# Nanobody substitutions against Volucribacter ComFB

The target is the late competence development protein ComFB from Volucribacter.

Target sequence: MWLQDTIINGLSRLIVLRLQNCPPEDAVELTVKVWLEAITFKFPHLEEKLDRKRIEQAFLKLCCECERFPTPSMLIERMPPREIIALPEQEWTEQDRQKAIENIQKLQGILKKCTKATNVKR

Starting nanobody, numbered sequentially along the chain: QVQLQESGGGLVQAGGSLRLSCAASGSTDDIIIYGWYRQAPGKEREFVAAIYVIGYTSYADSVKGRFTISRDNAKNTVYLQMNSLKPEDTAVYYCAVQTLFGITFDYWGQGTQVTVSS

In silico complex, binder last:
Amino acid sequence: MWLQDTIINGLSRLIVLRLQNCPPEDAVELTVKVWLEAITFKFPHLEEKLDRKRIEQAFLKLCCECERFPTPSMLIERMPPREIIALPEQEWTEQDRQKAIENIQKLQGILKKCTKATNVKR
Amino acid sequence: QVQLQESGGGLVQAGGSLRLSCAASGSTDDIIIYGWYRQAPGKEREFVAAIYVIGYTSYADSVKGRFTISRDNAKNTVYLQMNSLKPEDTAVYYCAVQTLFGITFDYWGQGTQVTVSS
């Protein structure tokens, strides 16, 4: 449940950006399924406490870095290592914020071409 | 930024139905989730339902099977169809959205009152 929701949320962010090779509307359900299967195959023992924020950060990095719709392997490459630290909340770095601003500016300029853009919690 | 306007609230008898609407305006291109929350007097605000722009939905257990969230892409409008209403559903209902770089729901409407009488 938590992993599927995290992937749905992350893919929703990517799809809003209207990147090149964005899946068509009728392929979105298959795309979610394929991403879920790839991630669970690669990491069969994910735990929400340890891994949700790792996956969320990887999705945000993809939003900042990609100009083409990414693959599951590109998410996996951007997952930071597990940290067992009692953190109350996680702040964006200044670099992450600047890249996000740049991607929003790109979206504003190319939105009509491809043909969309911060904080998901409970 | 995003502005949200709820409508469709009112007084209804138990067992009845209401349909809430939420129209989004402003910078709507980066909305990823529309949500409905409610707050009864003296209680904390609670999740009711959400719809992702990619079509997935989620419901609180207390409303599953009775409430349906839906969205009109062309109008940037989300709906909450509330059937089989109970007095326990009495609350102010809020529309909310989460945007591309939001960690939580970023923008909230003013709320619409739903009152279910016995």
């Amino acid at each position: 449940m938590w992993l599927q929701d995290t992937i749905i949320n992350g893919l929703s962010r990517l799809i809003v950006l209207r990147l090149q090779n964005c899946p068509p509307e009728d392929a979105v359900e298959l795309t979610v399924k394929v991403w879920l299967e790839a991630i669970t195959f690669k990491f069969p023992h994910l735990e929400e406490k340890l891994d949700r924020k790792r996956i969320e950060q990887a999705f945000l990095k993809l939003c900042c870095e990609c100009e083409r719709f990414p693959t599951p392997s590109m998410l996996i490459e951007r997952m930071p290592p597990r940290e067992i630290i009692a953190l109350p909340e996680q702040e964006w770095t200044e670099q992450d914020r600047q890249k996000a601003i740049e991607n929003i500016q790109k979206l504003q300029g190319i939105l009509k071409k491809c043909t969309k853009a911060t904080n998901v919690k409970r | 930024q995003v502005q949200l306007q709820e409508s469709g609230g009112g007084l209804v008898q138990a067992g009845g139905s209401l349909r809430l609407s939420c129209a989004a305006s402003g910078s709507t291109d980066d909305i990823i989730i529309y949500g409905w929350y409610r707050q009864a007097p003296g209680k904390e605000r609670e999740f009711v339902a959400a719809i992702y722009v990619i079509g997935y939905t989620s419901y609180a257990d207390s409303v599953k099977g009775r409430f349906t969230i839906s969205r009109d892409n062309a109008k940037n409008t989300v709906y909450l169809q509330m059937n089989s209403l109970k007095p326990e559903d009495t609350a102010v209902y809020y529309c909310a959205v989460q945007t591309l770089f939001g960690i939580t729901f970023d923008y909230w409407g003013q709320g619409t009152q739903v009152t279910v009488s016995s």

All structures and effects described here come from computational prediction, and none has been measured.

## Design 1: V53T and F101S

In the starting nanobody, the first parent, V53 in CDR2 grazes target V16, and F101 in CDR3 rests against target L60, C63 and C64. The predicted effect of V53T and F101S on binding is strongly detrimental, and both are discarded. No reliable binding pose emerges. Serine probably cannot cover the nonpolar patch beneath the phenyl ring, although V53T may also contribute.

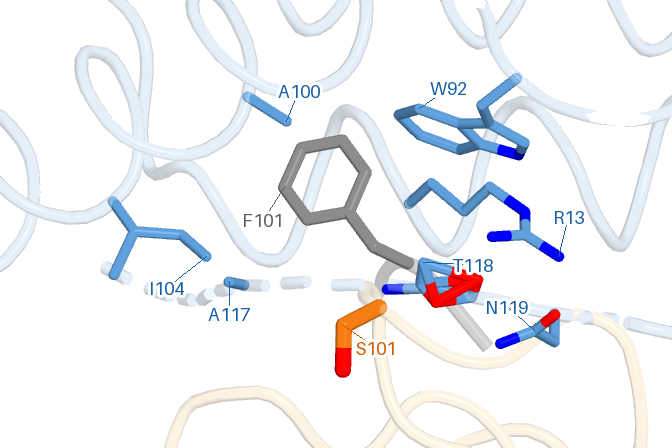
F101S overlaid near target R13, W92 and I104, with the old side chain gray, the new one orange and target residues blue. These views use one predicted model apiece and draw its polar contacts as dashes; the text goes by what most predictions agree on, which may be fewer bonds.

## Design 2: S58Y and F101W

S58 in CDR2 has no consistent target contact, while F101 covers target L60, C63 and C64. Predicted affinity after S58Y and F101W stands above the parent's, and this design becomes the parent. Y58 lies against target D5 and hydrogen-bonds to it, while W101 keeps the old contacts and adds target L111. The pose shifts, giving binder Y52 a hydrogen bond to target N9 and contact with target S12. Both larger side chains plausibly help by reaching more surface, but their contributions cannot be separated.

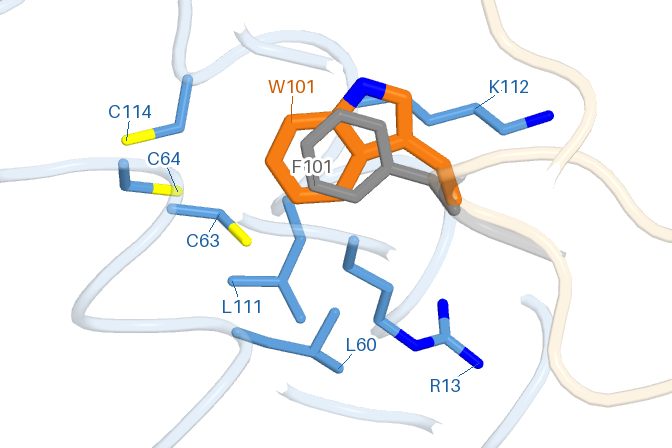
F101W overlaid among target L60, C63, C64 and L111.

## Design 3: Y52N and Y58F

In CDR2, Y52 contacts target I8, N9 and S12 and hydrogen-bonds to N9, while Y58 bonds to target D5. The modelled interface with Y52N and Y58F is far worse than the parent's, so the parent stays. The variant cannot be placed with confidence. Losing the ring at 52 and the hydroxyl at 58 probably weakens both packing and hydrogen bonding along this helix.

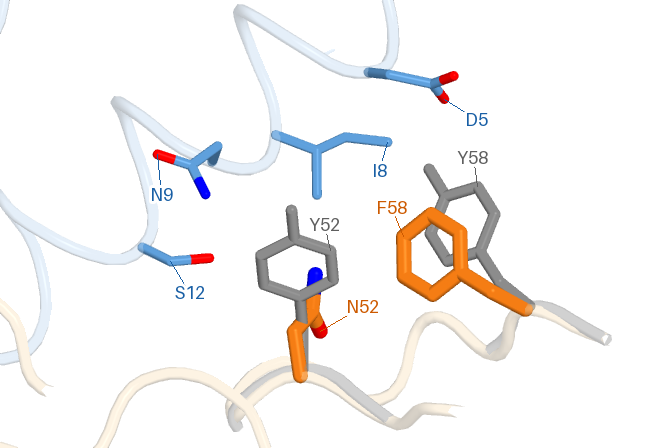
Y52N and Y58F overlaid beside target D5, I8, N9 and S12.

## Design 4: Y52K and Y56M

Y52 lies over target I8, N9 and S12, and Y56, also in CDR2, meets target I8 and V32. With Y52K and Y56M in place, the target is predicted to be engaged far less well, and neither is kept. No dependable pose is found. Flexible chains may be poor replacements for two flat rings around target I8.

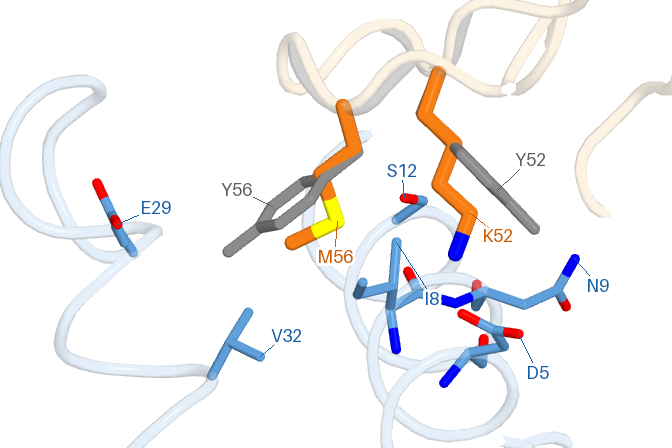
Y52K and Y56M overlaid near target I8, N9 and V32.

## Design 5: I32P and L100F

I32 in CDR1 contacts target S12, R13 and V16. L100 in CDR3 contacts target R13, V16 and L17, and its backbone hydrogen-bonds to R13. The computed effect of I32P and L100F is highly unfavorable, and the parent is retained. The binding mode becomes uncertain. Proline may distort CDR1, or phenylalanine may fit poorly where a branched aliphatic chain sat.

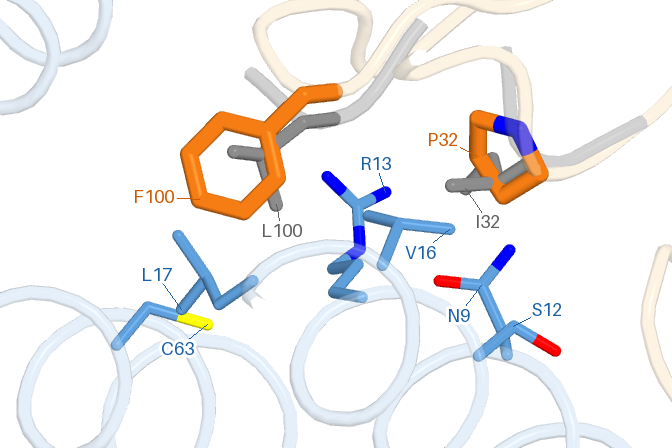
I32P and L100F overlaid near target S12, R13, V16 and L17.

## Design 6: Y52D and Y56H

The parent's Y52 and Y56 share target I8, with Y52 also bonding to target N9 and Y56 reaching target V32. Expected affinity after Y52D and Y56H falls far below the parent's, and both are dropped. Again there is no credible pose. Smaller, more polar residues probably suit these aliphatic contacts poorly, though neither position is tested alone.

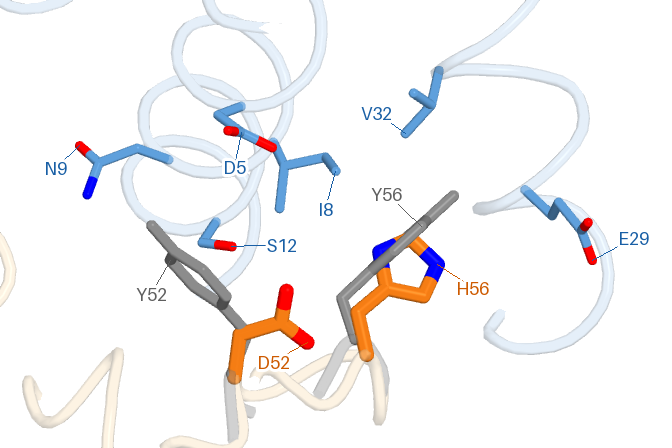
Y52D and Y56H overlaid beside target I8, N9 and V32.

## Design 7: T99I and I103F

In CDR3, T99 only brushes target R13, and I103 makes no lasting contact. The predicted interface with T99I and I103F is much poorer than the parent's, which stands. No pose is well supported, and the sparse original contacts do not explain why. The added bulk might reshape the loop carrying binder L100 and W101.

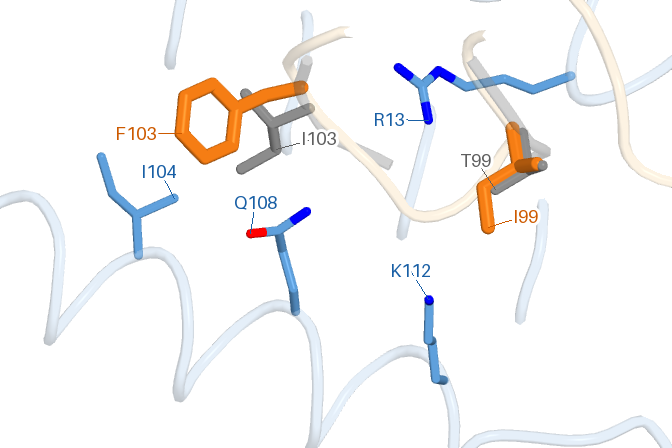
T99I and I103F overlaid near target R13, I104 and Q108.

## Design 8: I54V and I103T

I54 in CDR2 sits against target S12, I15 and V28, whereas I103 has no regular partner. With I54V and I103T, modelled engagement is far weaker, and the pair is set aside. The nanobody has no convincing placement. Valine, one carbon shorter, may underfill the space by target I15 and V28, but an indirect effect of I103T is also possible.

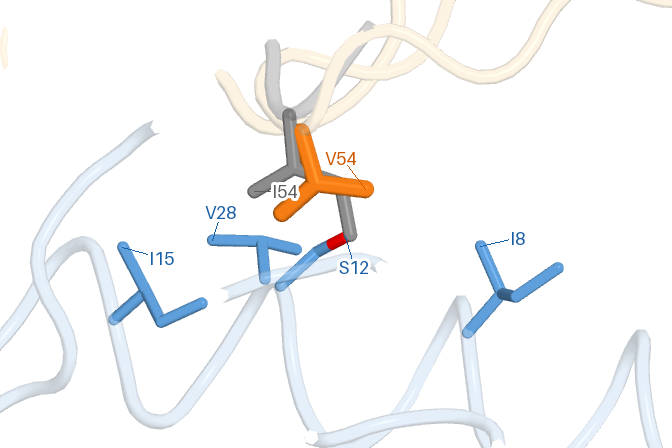
I54V overlaid among target I8, S12, I15 and V28.

## Design 9: G102D and I103Q

G102 in CDR3 hydrogen-bonds to target R13 through its backbone, while I103 lacks a stable contact. The predicted effect of G102D and I103Q is detrimental, leaving the parent unchanged. D102 keeps the backbone bond, Q103 skims target R13, E56 and L60, and binder Q98 gains a hydrogen bond to target R13. These contacts do not account for the decline. One possibility is that the carboxylate sheds water without finding a compensating partner.

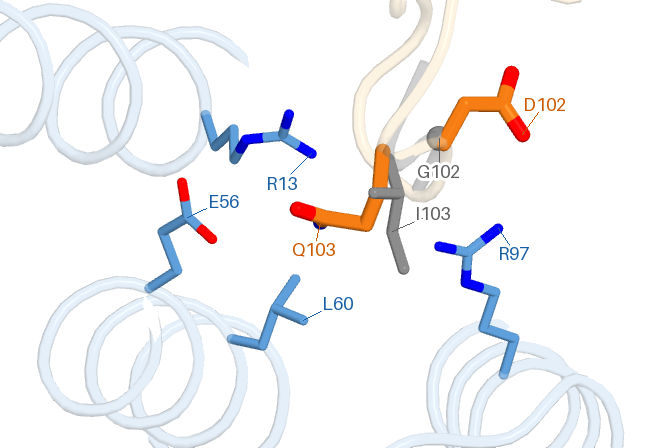
G102D and I103Q overlaid near target R13, E56 and L60.

## Design 10: W101Y and G102S

W101 covers target L60, C63, C64 and L111, next to the backbone bond from G102 to target R13. Computed affinity after W101Y and G102S lies far below the parent's, and the design is not carried forward. S102 preserves that bond and binder Q98 adds another to target R13, but Y101 leaves the nonpolar patch and merely grazes R13. Since phenylalanine and tryptophan both occupy the patch, tyrosine's hydroxyl is a likely obstacle.

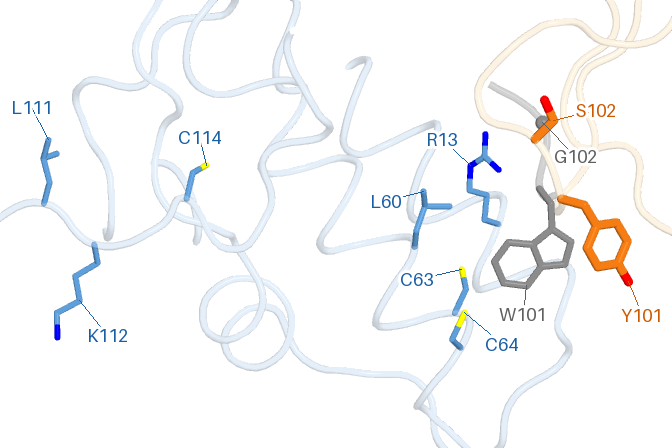
W101Y and G102S with target R13, L60, C63, C64 and L111.

## Design 11: D29N and Y56A

D29 in CDR1 lightly touches target V16, and Y56 spans target I8 and V32. The modelled interface with D29N and Y56A is worse than the parent's, so neither is adopted. N29 remains peripheral, while A56 retains target I8 but loses V32. The pose shifts, bringing binder V53 onto target S12 and V16 and taking binder Y52 off S12. The missing ring at 56 is the likelier cause.

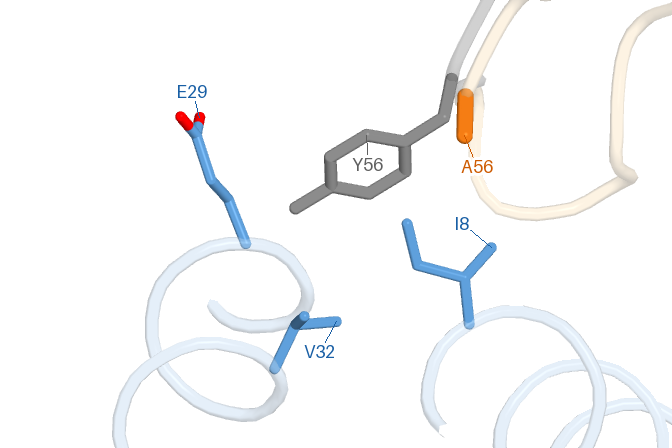
Y56A beside target I8, E29 and V32.

## Design 12: D29E and G102E

D29 is at the fringe of target V16, and the G102 backbone bonds to target R13. With D29E and G102E, the target is predicted to be held less well, and the parent remains. Both positions keep their contacts and binder Q98 bonds to target R13, but binder W101 loses target L60. Together with design 9, this suggests that an acid at 102 is unwelcome despite the nearby arginine.

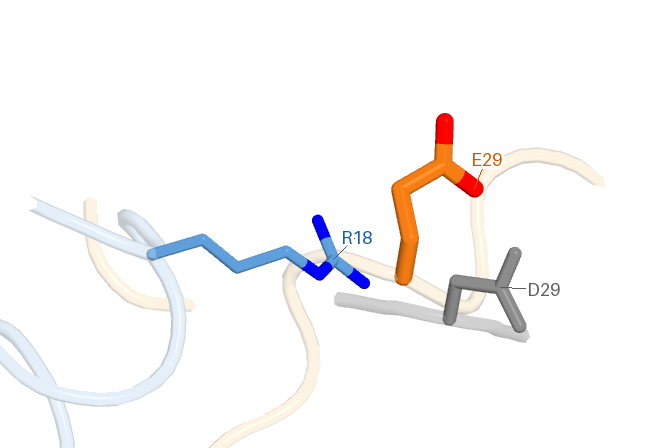
D29E near target R18.

## Design 13: L100S and I103V

L100 rests on target R13, V16 and L17 and makes a backbone bond to R13, while I103 has no persistent contact. The expected effect of L100S and I103V is severely detrimental, and both are rejected. No trustworthy pose results. Serine could still offer the backbone bond, so the loss of leucine's nonpolar packing is the more plausible explanation.

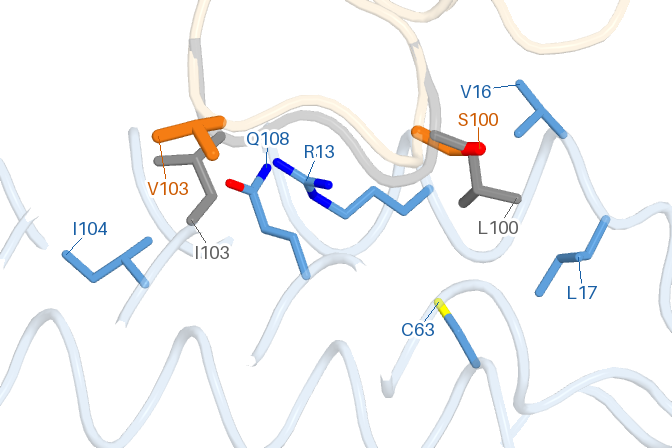
L100S and I103V overlaid near target R13, V16 and L17.

## Design 14: D29S and T99S

D29 and T99 make only glancing contacts, with target V16 and R13 respectively. Predicted affinity after D29S and T99S exceeds the parent's, and this design becomes the new parent. The serines make the same marginal contacts, which leaves the gain unexplained. Smaller side chains may let the loops settle more easily.

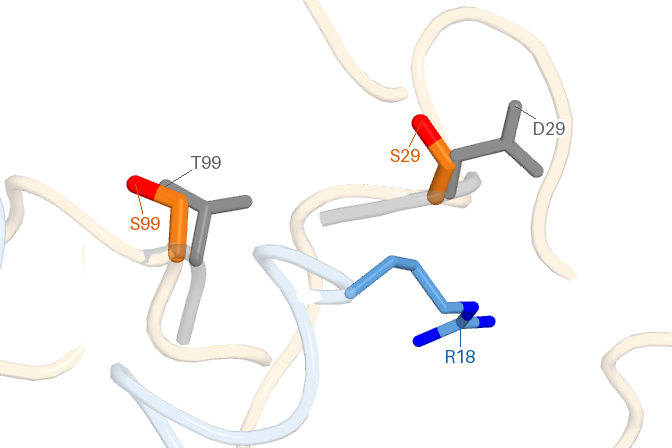
D29S and T99S, with target R18 shown.

## Design 15: Q98H and G102T

Q98 in CDR3 brushes target N9 and R13, and G102 supplies its backbone bond to R13. The computed interface with Q98H and G102T is far inferior to the parent's, and neither is retained. The pose is no longer well defined. Histidine may lack glutamine's flexible reach, or branched threonine may strain the loop.

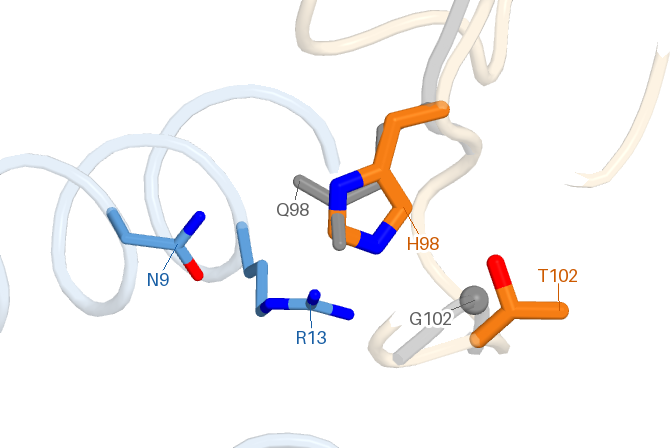
Q98H and G102T near target N9 and R13.

## Design 16: I33A and G102S

I33 in CDR1 has no sustained target contact, while G102 bonds to target R13 through its backbone. With I33A and G102S, the target is predicted to be engaged better, and this design takes over as parent. A33 stays off the target and S102 keeps the bond. Binder I54 gains target I8 as binder Y52 loses target S12, suggesting a subtle repositioning that cannot be assigned to either substitution. Serine is tolerated at 102 here, which points to W101Y as the main liability in design 10.

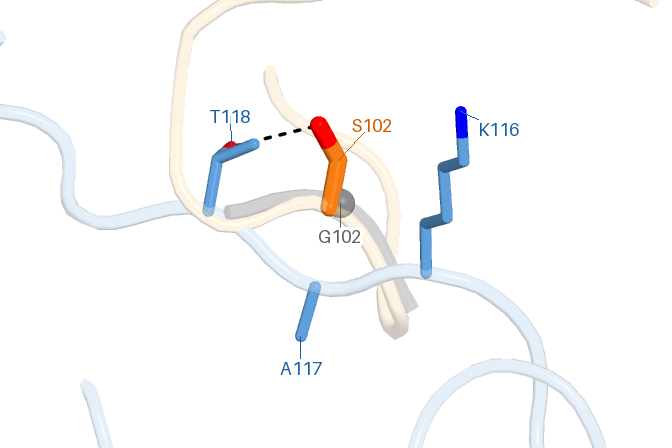
G102S overlaid near target K116, A117 and T118.

## Design 17: T28I and I103L

T28 in CDR1 has no consistent contact, and I103 now skims target R13. The predicted effect of T28I and I103L is roughly neutral, so the parent is kept. I28 finds no partner, while L103 settles against target E56 and L60. This extra packing brings no evident net benefit, perhaps because it partly covers a charged residue.

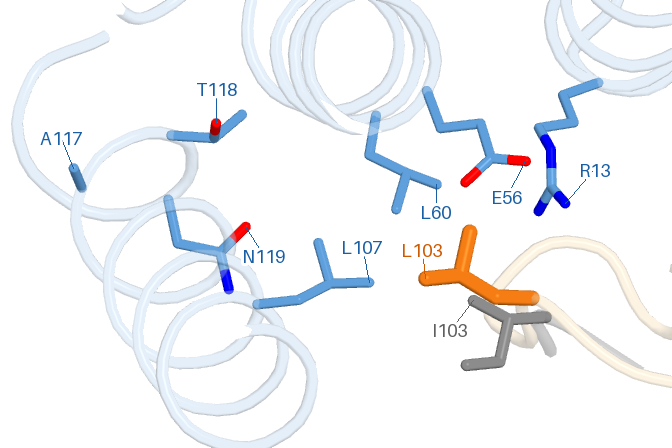
I103L beside target R13, E56 and L60.

## Design 18: Y58M and F105L

Y58 lies against target D5 and hydrogen-bonds to it, whereas F105 in CDR3 makes no steady contact. Modelled affinity after Y58M and F105L is below the parent's, and both are discarded. M58 still contacts target D5 but loses the hydrogen bond, and L105 remains off the target. The absent hydroxyl probably matters, although F105L could affect loop support.

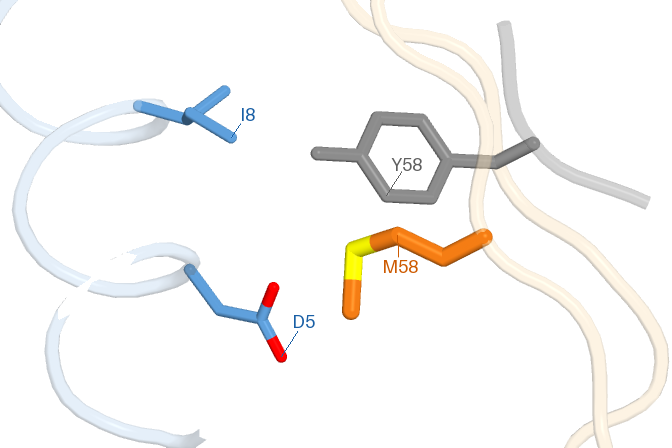
Y58M beside target D5 and I8.

## Final design and target preferences

Design 16 is the best overall, carrying D29S, I33A, S58Y, T99S, F101W and G102S. It has a confidently modelled interface and is predicted to bind far better than the starting nanobody.

Final sequence: QVQLQESGGGLVQAGGSLRLSCAASGSTSDIIAYGWYRQAPGKEREFVAAIYVIGYTYYADSVKGRFTISRDNAKNTVYLQMNSLKPEDTAVYYCAVQSLWSITFDYWGQGTQVTVSS

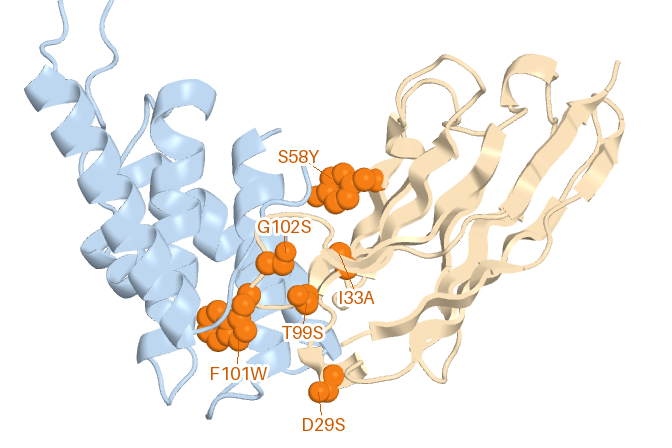
The final complex, with the target pale blue, the binder pale orange and side chains that differ from the start as orange spheres.

The predictions favor tyrosines at binder positions 52, 56 and 58. Y52 and Y56 cover target I8, Y56 also reaches target V32, and Y52 and Y58 hydrogen-bond to target N9 and D5 respectively. Branched aliphatic residues suit the adjoining surface: I32 on target S12, R13 and V16, I54 on target I8, S12, I15 and V28, and L100 on target R13, V16 and L17.

In CDR3, the models prefer a large, hydroxyl-free aromatic at 101, with the final tryptophan against target C63, C64 and C114. Binder Q98 hydrogen-bonds to target N9, and the backbones at 100 and 102 bond to target R13. Glycine or serine fits at 102, and small residues are compatible with 29, 33 and 99.

Because substitutions come in pairs, individual preferences remain inferences. On that basis, the predictions argue against removing the CDR2 tyrosines, shortening I54, putting proline at 32, replacing L100, placing serine or tyrosine at 101, or introducing an acidic or branched side chain at 102.